A tyrosine stood at the middle of this site, on a target helix that also offered a tryptophan, a leucine and a pair of small alanines, with charged side chains around the edges. The target was an XRE family transcriptional regulator from Bacillota, possibly a single domain of it, and the design was a helical minibinder of 94 residues. All structures and binding outcomes described here were computed, and none was measured.

Target sequence: MRLPLHLKWSGPREYDLDDPADRRRVYEIVLREGRSEDVRTYIDPGQLLTMWKELVLPANVRAAWRDYFVLKRGIDPEAPRGGV

Starting binder sequence: NESLEFIKEIIEDDFLLQFIKFVIKFSDDDKYRKAFRKIFLKFNKKFRKSIEKLMKKYPHDDDYKKVMKELYKIVDKYLKKFEKKILKVLKKKQ

Computed backbone of the complex, before any changes:
């Protein structure tokens, strides 16, 4: 897939979403730079949760999107699995 | 009305996304992020109540243009209120 110029203004804009590294790169770009419509277009919340801990994001970006999941779904993507 | 409920969900999600983008733009500090979140929760509750009241006023599909016009007014009202409150918090930092 090819990202629009406002999301990626330099370097390669074509990504293979079947490649996990490319998928993470697209998600990192959209979470940092995307508008509301970009998030709805490119981000699947389930896939975001499965890759969450592997994403490289600035601390403020990561904290903000953590709040999104808590407020929207009541899910904390930083929470330990299996804990009671 | 199912199509109005879908629009309601999109509008409510957009309000949350605007808060998230604002936090990204202005907050490297967890103290400010937590303050902005408290302000957002207060306005989001009022925003949702206003949308619910509007949807009860116009239960039929033939009112779509009126409903959309009123929805944009509610969105604009609460975004302006949120922005004013956030700017007060940022001004105290200086």
């Amino acid at each position: 897939m090819r990202l629009p110029l406002h999301l990626k203004w330099s370097g390669p804009r074509e990504y293979d979403l079947d490649d996990p590294a490319d998928r993470r790169r697209v998600y990192e770009i959209v979470l940092r730079e995307g508008r509301s419509e970009d998030v709805r277009t490119y981000i699947d919340p389930g896939q975001l949760l499965t890759m969450w801990k592997e994403l490289v994001l600035p601390a403020n970006v990561r904290a903000a999107w953590r709040d999104y999941f808590v407020l929207k779904r009541g899910i904390d993507p930083e929470a330990p699995r299996g804990g009671v | 009305n199912e199509s109005l409920e879908f629009i309601k969900e999109i509008i409510e999600d957009d309000f949350l996304l605007q808060f998230i983008k604002f936090v990204i733009k202005f907050s490297d500090d967890d103290k400010y992020r937590k303050a902005f979140r408290k302000i957002f929760l207060k306005f989001n509750k009022k925003f949702r109540k206003s949308i619910e009241k509007l949807m009860k006023k116009y239960p039929h599909d033939d009112d779509y243009k009126k409903v959309m016009k009123e929805l944009y007014k509610i969105v604009d009202k609460y975004l302006k209120k949120f922005e004013k409150k956030i700017l007060k918090v940022l001004k105290k930092k200086q």

That tyrosine was the target's Y68. From the binder's first helix, L16, L17 and I20 packed against it, and D13 hydrogen-bonded to it while pairing with the target's K72. Farther along, the binder's V23 and I24 lay against the target's A64. From the second helix, R33 and R37 formed salt bridges with the target's D67, and F40 and L41 rested on its L71. Every replacement was made in the binder, and each variant was built on and compared with the current lead, at first the starting design.

The first variant combined D14I and I20V, and its predicted binding was weaker. D14 had formed a salt bridge with the target's R40, while I20 had packed against the target's A64, W65, D67 and Y68. The replacements removed a charge and shortened a central side chain. No reliable pose emerged, so neither change could be singled out as the cause.

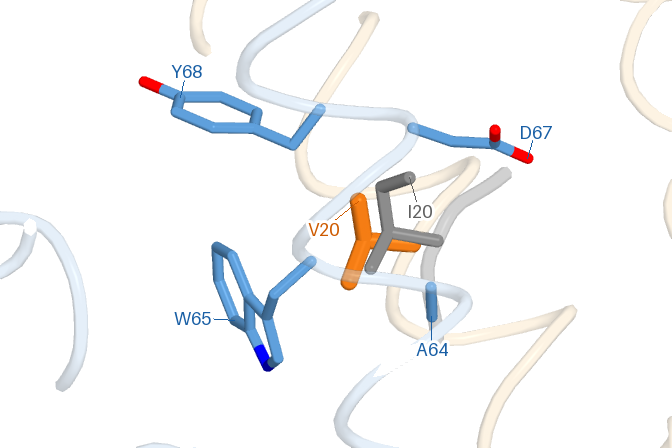
I20V beside the target's A64, W65, D67 and Y68, with the old side chain in gray, the new one in orange and target residues in blue. In every panel, a dashed line is a polar contact in that particular model; the text goes by what most predictions agree on, which may be fewer bonds.

L16H, L17Y and R33L together came out behind in the prediction. L16 had lain against the target's Y68, L71 and K72, and L17 against its S36, W65 and Y68. More polar rings may have suited these surfaces poorly, and leucine at 33 could not keep the salt bridge to the target's D67. These were inferences from the old contacts, since the variant could not be placed with confidence.

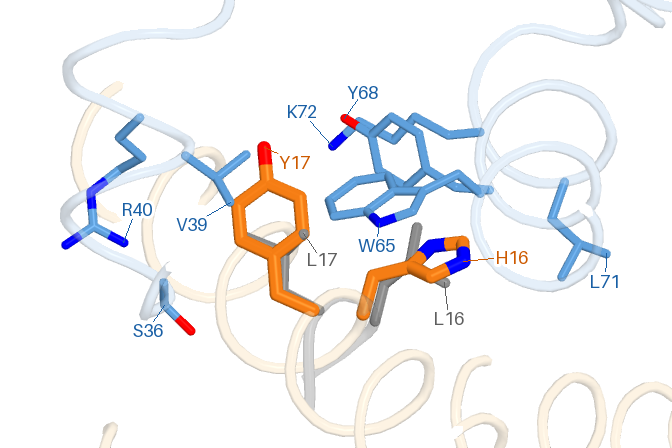
L17Y and L16H near the target's S36, W65, Y68, L71 and K72.

With D14E and L17Q, predicted affinity decreased sharply, and the pose was again uncertain. Glutamate kept the charge that had paired with the target's R40, though on a longer side chain. Glutamine put a polar amide where leucine had met the target's W65 and Y68. Burying an amide without hydrogen-bond partners is costly, which made L17Q a plausible but unproven cause.

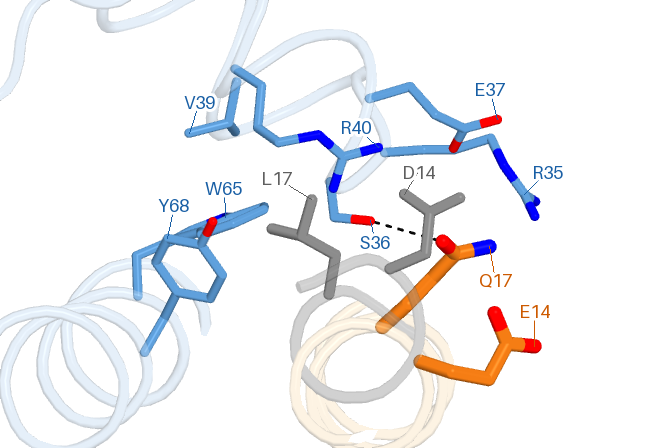
L17Q and D14E with the target's S36, V39, R40, W65 and Y68.

A variant carrying D14W and F19T fell far behind in the prediction. A bulky indole replaced the aspartate that had faced the target's R40, and a small polar threonine replaced the ring that had covered its L71. Crowding at 14 or lost nonpolar cover at 19 could have been responsible, but there was no dependable pose to distinguish them.

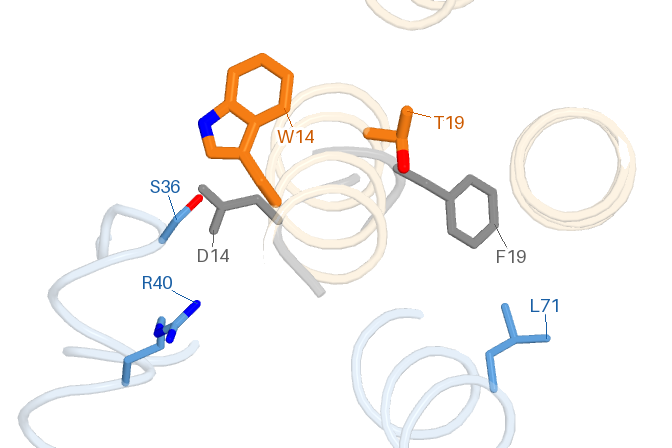
D14W and F19T alongside the target's S36, R40 and L71.

Predicted binding was weaker for D28S, R33K and F40L. The binder's D28, in a loop, had only grazed the target's N60. R33 had packed on the target's A63 and D67 and paired with the latter, and lysine kept its charge without its broad guanidinium group. Leucine offered the target's L71 less surface than F40 had. With no trustworthy pose, the loss could not be assigned, and the starting design remained the current lead.

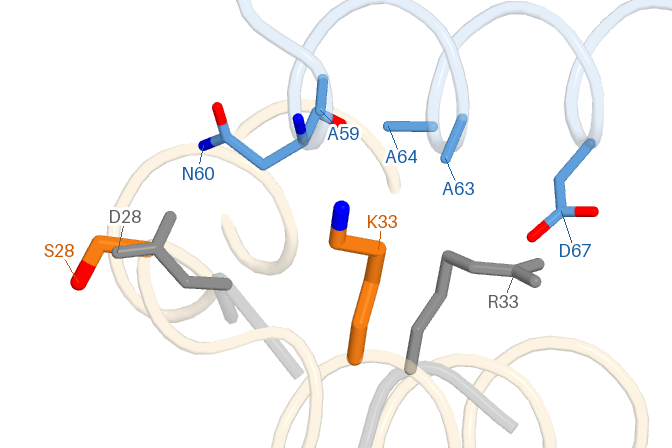
R33K and D28S near the target's N60, A63, A64 and D67.

The single replacement L17I came out ahead in the prediction. Isoleucine kept leucine's contacts with the target's S36, W65 and Y68 and also reached V39. The two side chains are equal in size and similarly nonpolar, but isoleucine branches closer to the backbone, so the gain probably came from shape. This variant became the current lead.

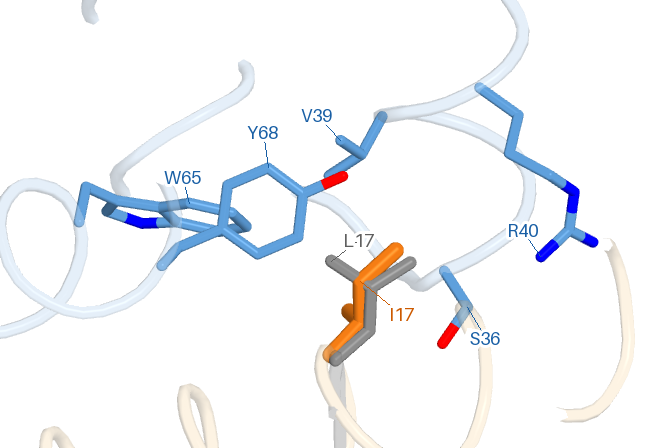
L17I among the target's S36, V39, R40, W65 and Y68.

Predicted affinity increased when I10A, I20V and Y32H were added. Valine at 20 still packed on the target's A64, W65 and Y68, but no longer on D67. Alanine at 10 gave up a marginal touch on the target's R40, and position 32 had no stable contact before or after. The contacts did not explain the gain, but all three replacements were carried forward. I20V had also been in the first variant, so it was evidently acceptable in some combinations.

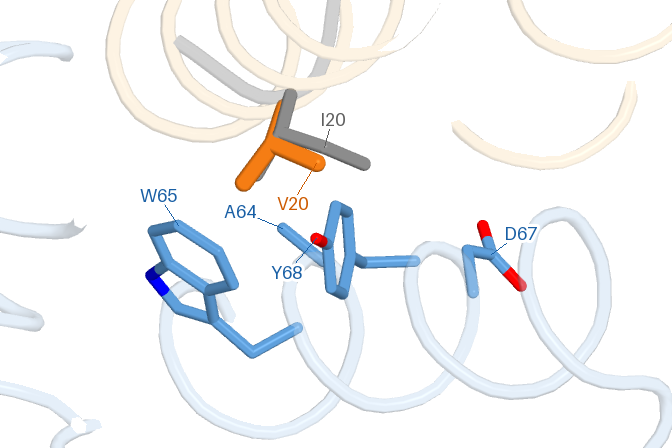
I20V against the target's A64, W65, D67 and Y68.

L16A with I24V made predicted binding much weaker. L16 had spanned the target's Y68, L71 and K72. I24 had packed on the target's V61, A64 and W65, with a backbone hydrogen bond to N60. Both replacements removed carbon from nonpolar contacts and may have left gaps, although no convincing pose was available to confirm this.

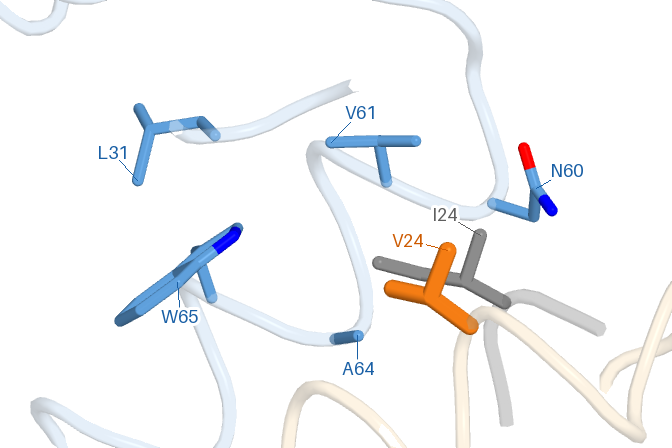
I24V with the target's L31, N60, V61, A64 and W65.

For Q18E and K21L, predicted binding was stronger. Glutamate at 18 preserved the hydrogen bond that glutamine had made to the target's S36. Leucine at 21 exchanged lysine's hydrogen bond to the backbone of the target's G34 for packing on R35 and S36. Nearby, the binder's D14 lost a hydrogen bond to S36 and began packing on R40. The new packing may have helped, as may a negative charge near the target's arginines. Both replacements joined the current lead, their separate effects unknown.

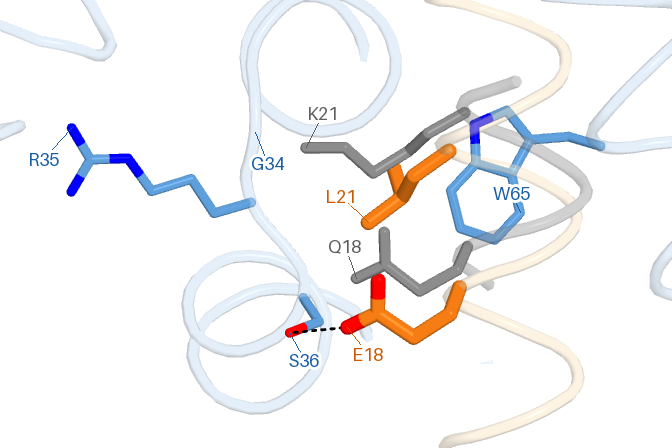
K21L and Q18E beside the target's G34, R35, S36 and W65.

The variant with D14I and D28P moved ahead in the prediction. Isoleucine at 14 gave up the salt bridge to the target's R40 but still packed against it, as the hydrocarbon stem of an arginine allows. Position 28 made no lasting target contact in either form, though proline might have stiffened the binder's loop. Both were kept. D14I and I20V, which had fared poorly together in the starting design, now coexisted in the current lead, suggesting that their effects depended on the surrounding sequence.

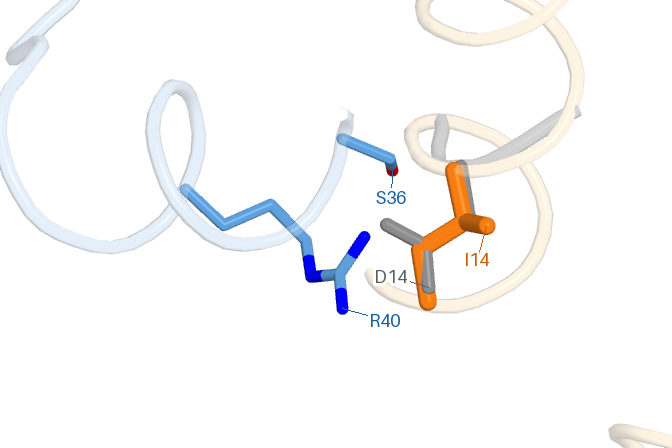
D14I next to the target's S36 and R40.

F40Y and S50D left predicted affinity about the same. Tyrosine packed on the target's L71 as phenylalanine had, and the binder's R37 gained a contact with that leucine too. Position 50 stayed clear of the target. The ring apparently did the same job with a hydroxyl attached, and the current lead was retained.

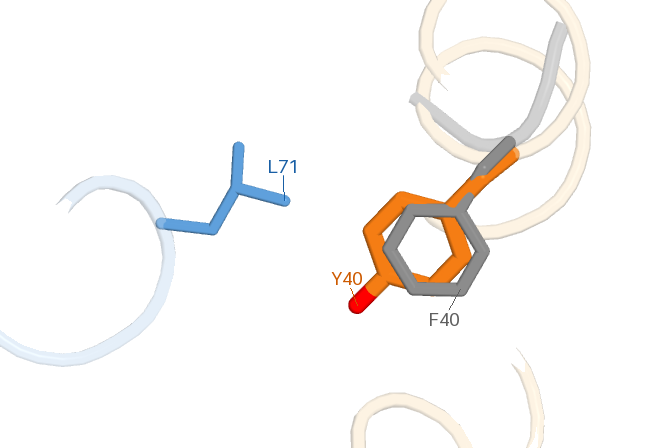
F40Y against the target's L71.

I24W and R33M brought a large decrease in predicted affinity, and no pose could be trusted. Tryptophan may have been too big for the space I24 had filled among the target's V61, A64 and W65. Methionine might have imitated R33's packing on the target's A63, but it had no charge to offer D67. Either replacement, or both, could have accounted for the drop.

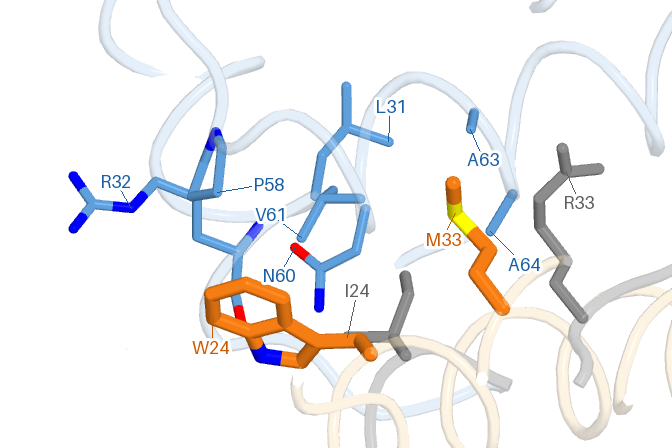
I24W and R33M near the target's L31, N60, V61, A63 and A64.

F19L paired with R33Q came out behind in the prediction. Leucine at 19 no longer held contact with the target's L71. Glutamine at 33 lost the salt bridge to the target's D67 and only brushed A63. Elsewhere, the binder's S27 gained a backbone hydrogen bond with the target's N60, and R37 packed on D67. These additions apparently did not make up for the shorter reach at 19 and 33.

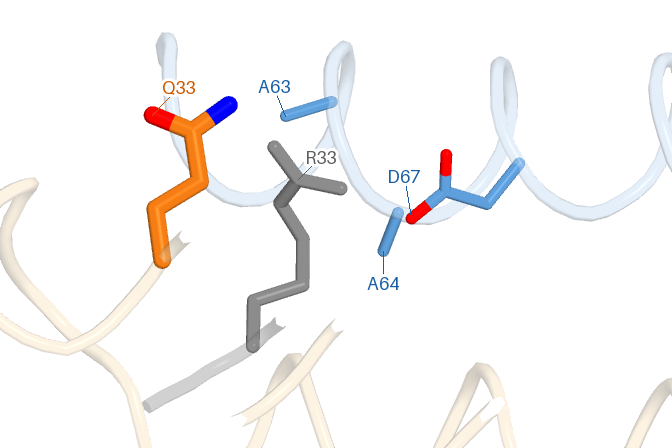
R33Q with the target's A63, A64 and D67.

Predicted binding was essentially unchanged by I39L and Y72E. These binder positions, on the second and third helices, had no persistent contact with the target before or after. Even exchanging an aromatic ring for a charge made little difference there, and neither replacement was kept.

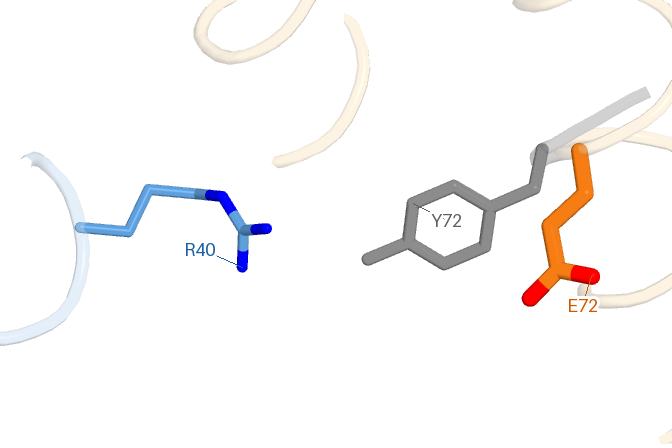
The binder's Y72E, with the target's R40.

E70K with Y72E finished level with the current lead in the prediction and was set aside. Both lay on the binder's third helix, and neither engaged the target. Reversing one charge and adding another seemed to matter little outside the interface.

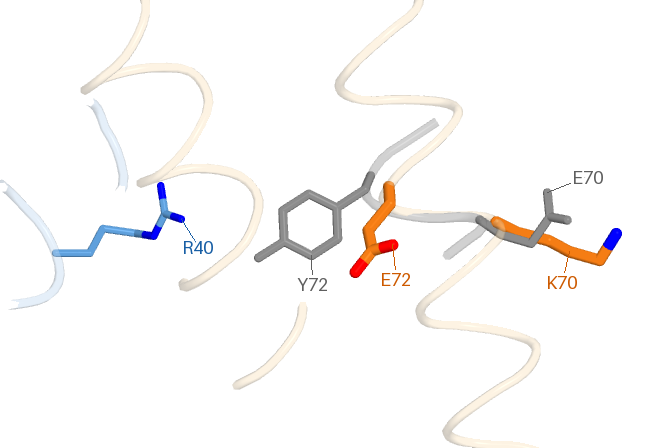
Y72E and E70K in the binder, with the target's R40.

When I39L was combined with E52D, predicted affinity held roughly steady. Each replacement preserved the character of its side chain, at a second-helix position that did not contact the target. The current lead stayed as it was.

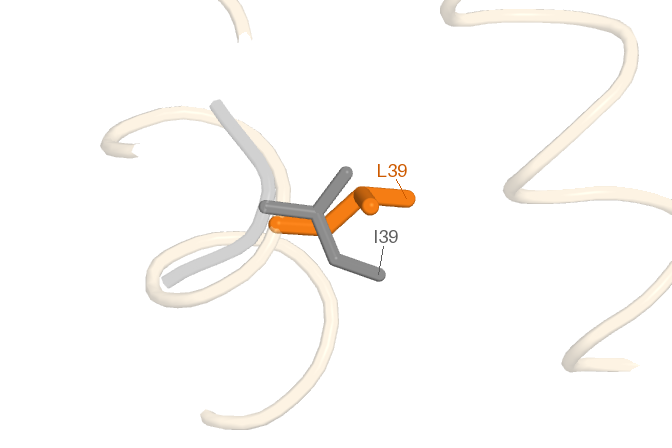
The binder's I39L, with no target residue close enough to be drawn.

F40Y, F47H and D62K together made no clear difference to predicted binding and were not adopted. Tyrosine at 40 again packed on the target's L71, and the binder's R37 again joined it. Position 47 in the second helix and position 62 in a loop remained out of contact with the target.

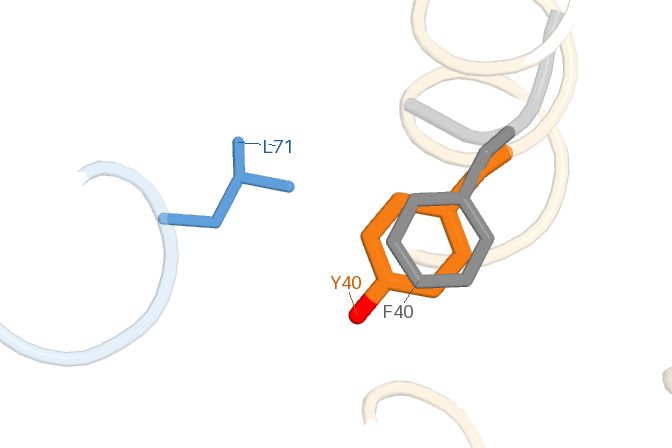
F40Y beside the target's L71.

The best design overall was the variant that added D14I and D28P. It carried I10A, D14I, L17I, Q18E, I20V, K21L, D28P and Y32H. Its predicted binding was far stronger than that of the starting design, and its interface was modelled with confidence.

Final binder sequence: NESLEFIKEAIEDIFLIEFVLFVIKFSPDDKHRKAFRKIFLKFNKKFRKSIEKLMKKYPHDDDYKKVMKELYKIVDKYLKKFEKKILKVLKKKQ

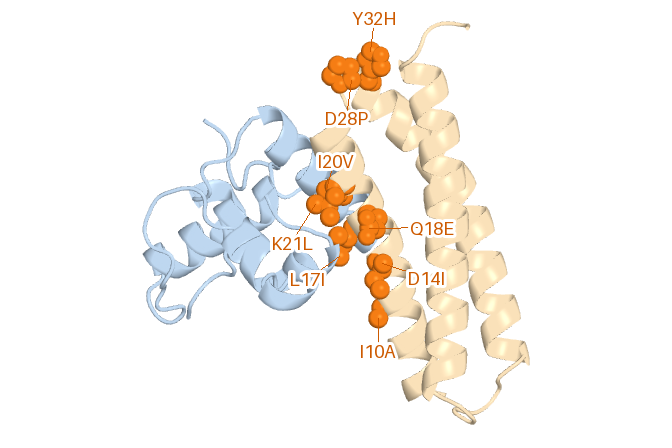
The whole final complex, with the target in pale blue, the binder in pale orange and side chains that differ from the start as orange spheres.

For this target, the predictions favored a first helix with a closely fitted aliphatic face. The binder's L16, I17, V20, V23 and I24 covered the patch formed by the target's V39, V61, A64, W65, Y68 and L71. Isoleucine at 17 was the only gain traced to a single replacement. The binder's F19, F40 and L41 surrounded the target's L71, with tyrosine tolerated at 40. At the rim, the favored design laid I14 against the target's R40 and L21 against its R35 and S36.

Polar partners framed this core. The binder's D13 met the target's Y68 and K72, E18 met its S36, and R33 and R37 met its D67. The predictions argued against polar side chains at binder positions 16 and 17, smaller ones at 16 and 19, a smaller or much larger one at 24, and the loss of arginine at 33, although each of those warnings came from combined replacements. Above all, they favored well-fitted nonpolar side chains around the target's W65, Y68 and L71, with opposite charges facing its D67 and K72.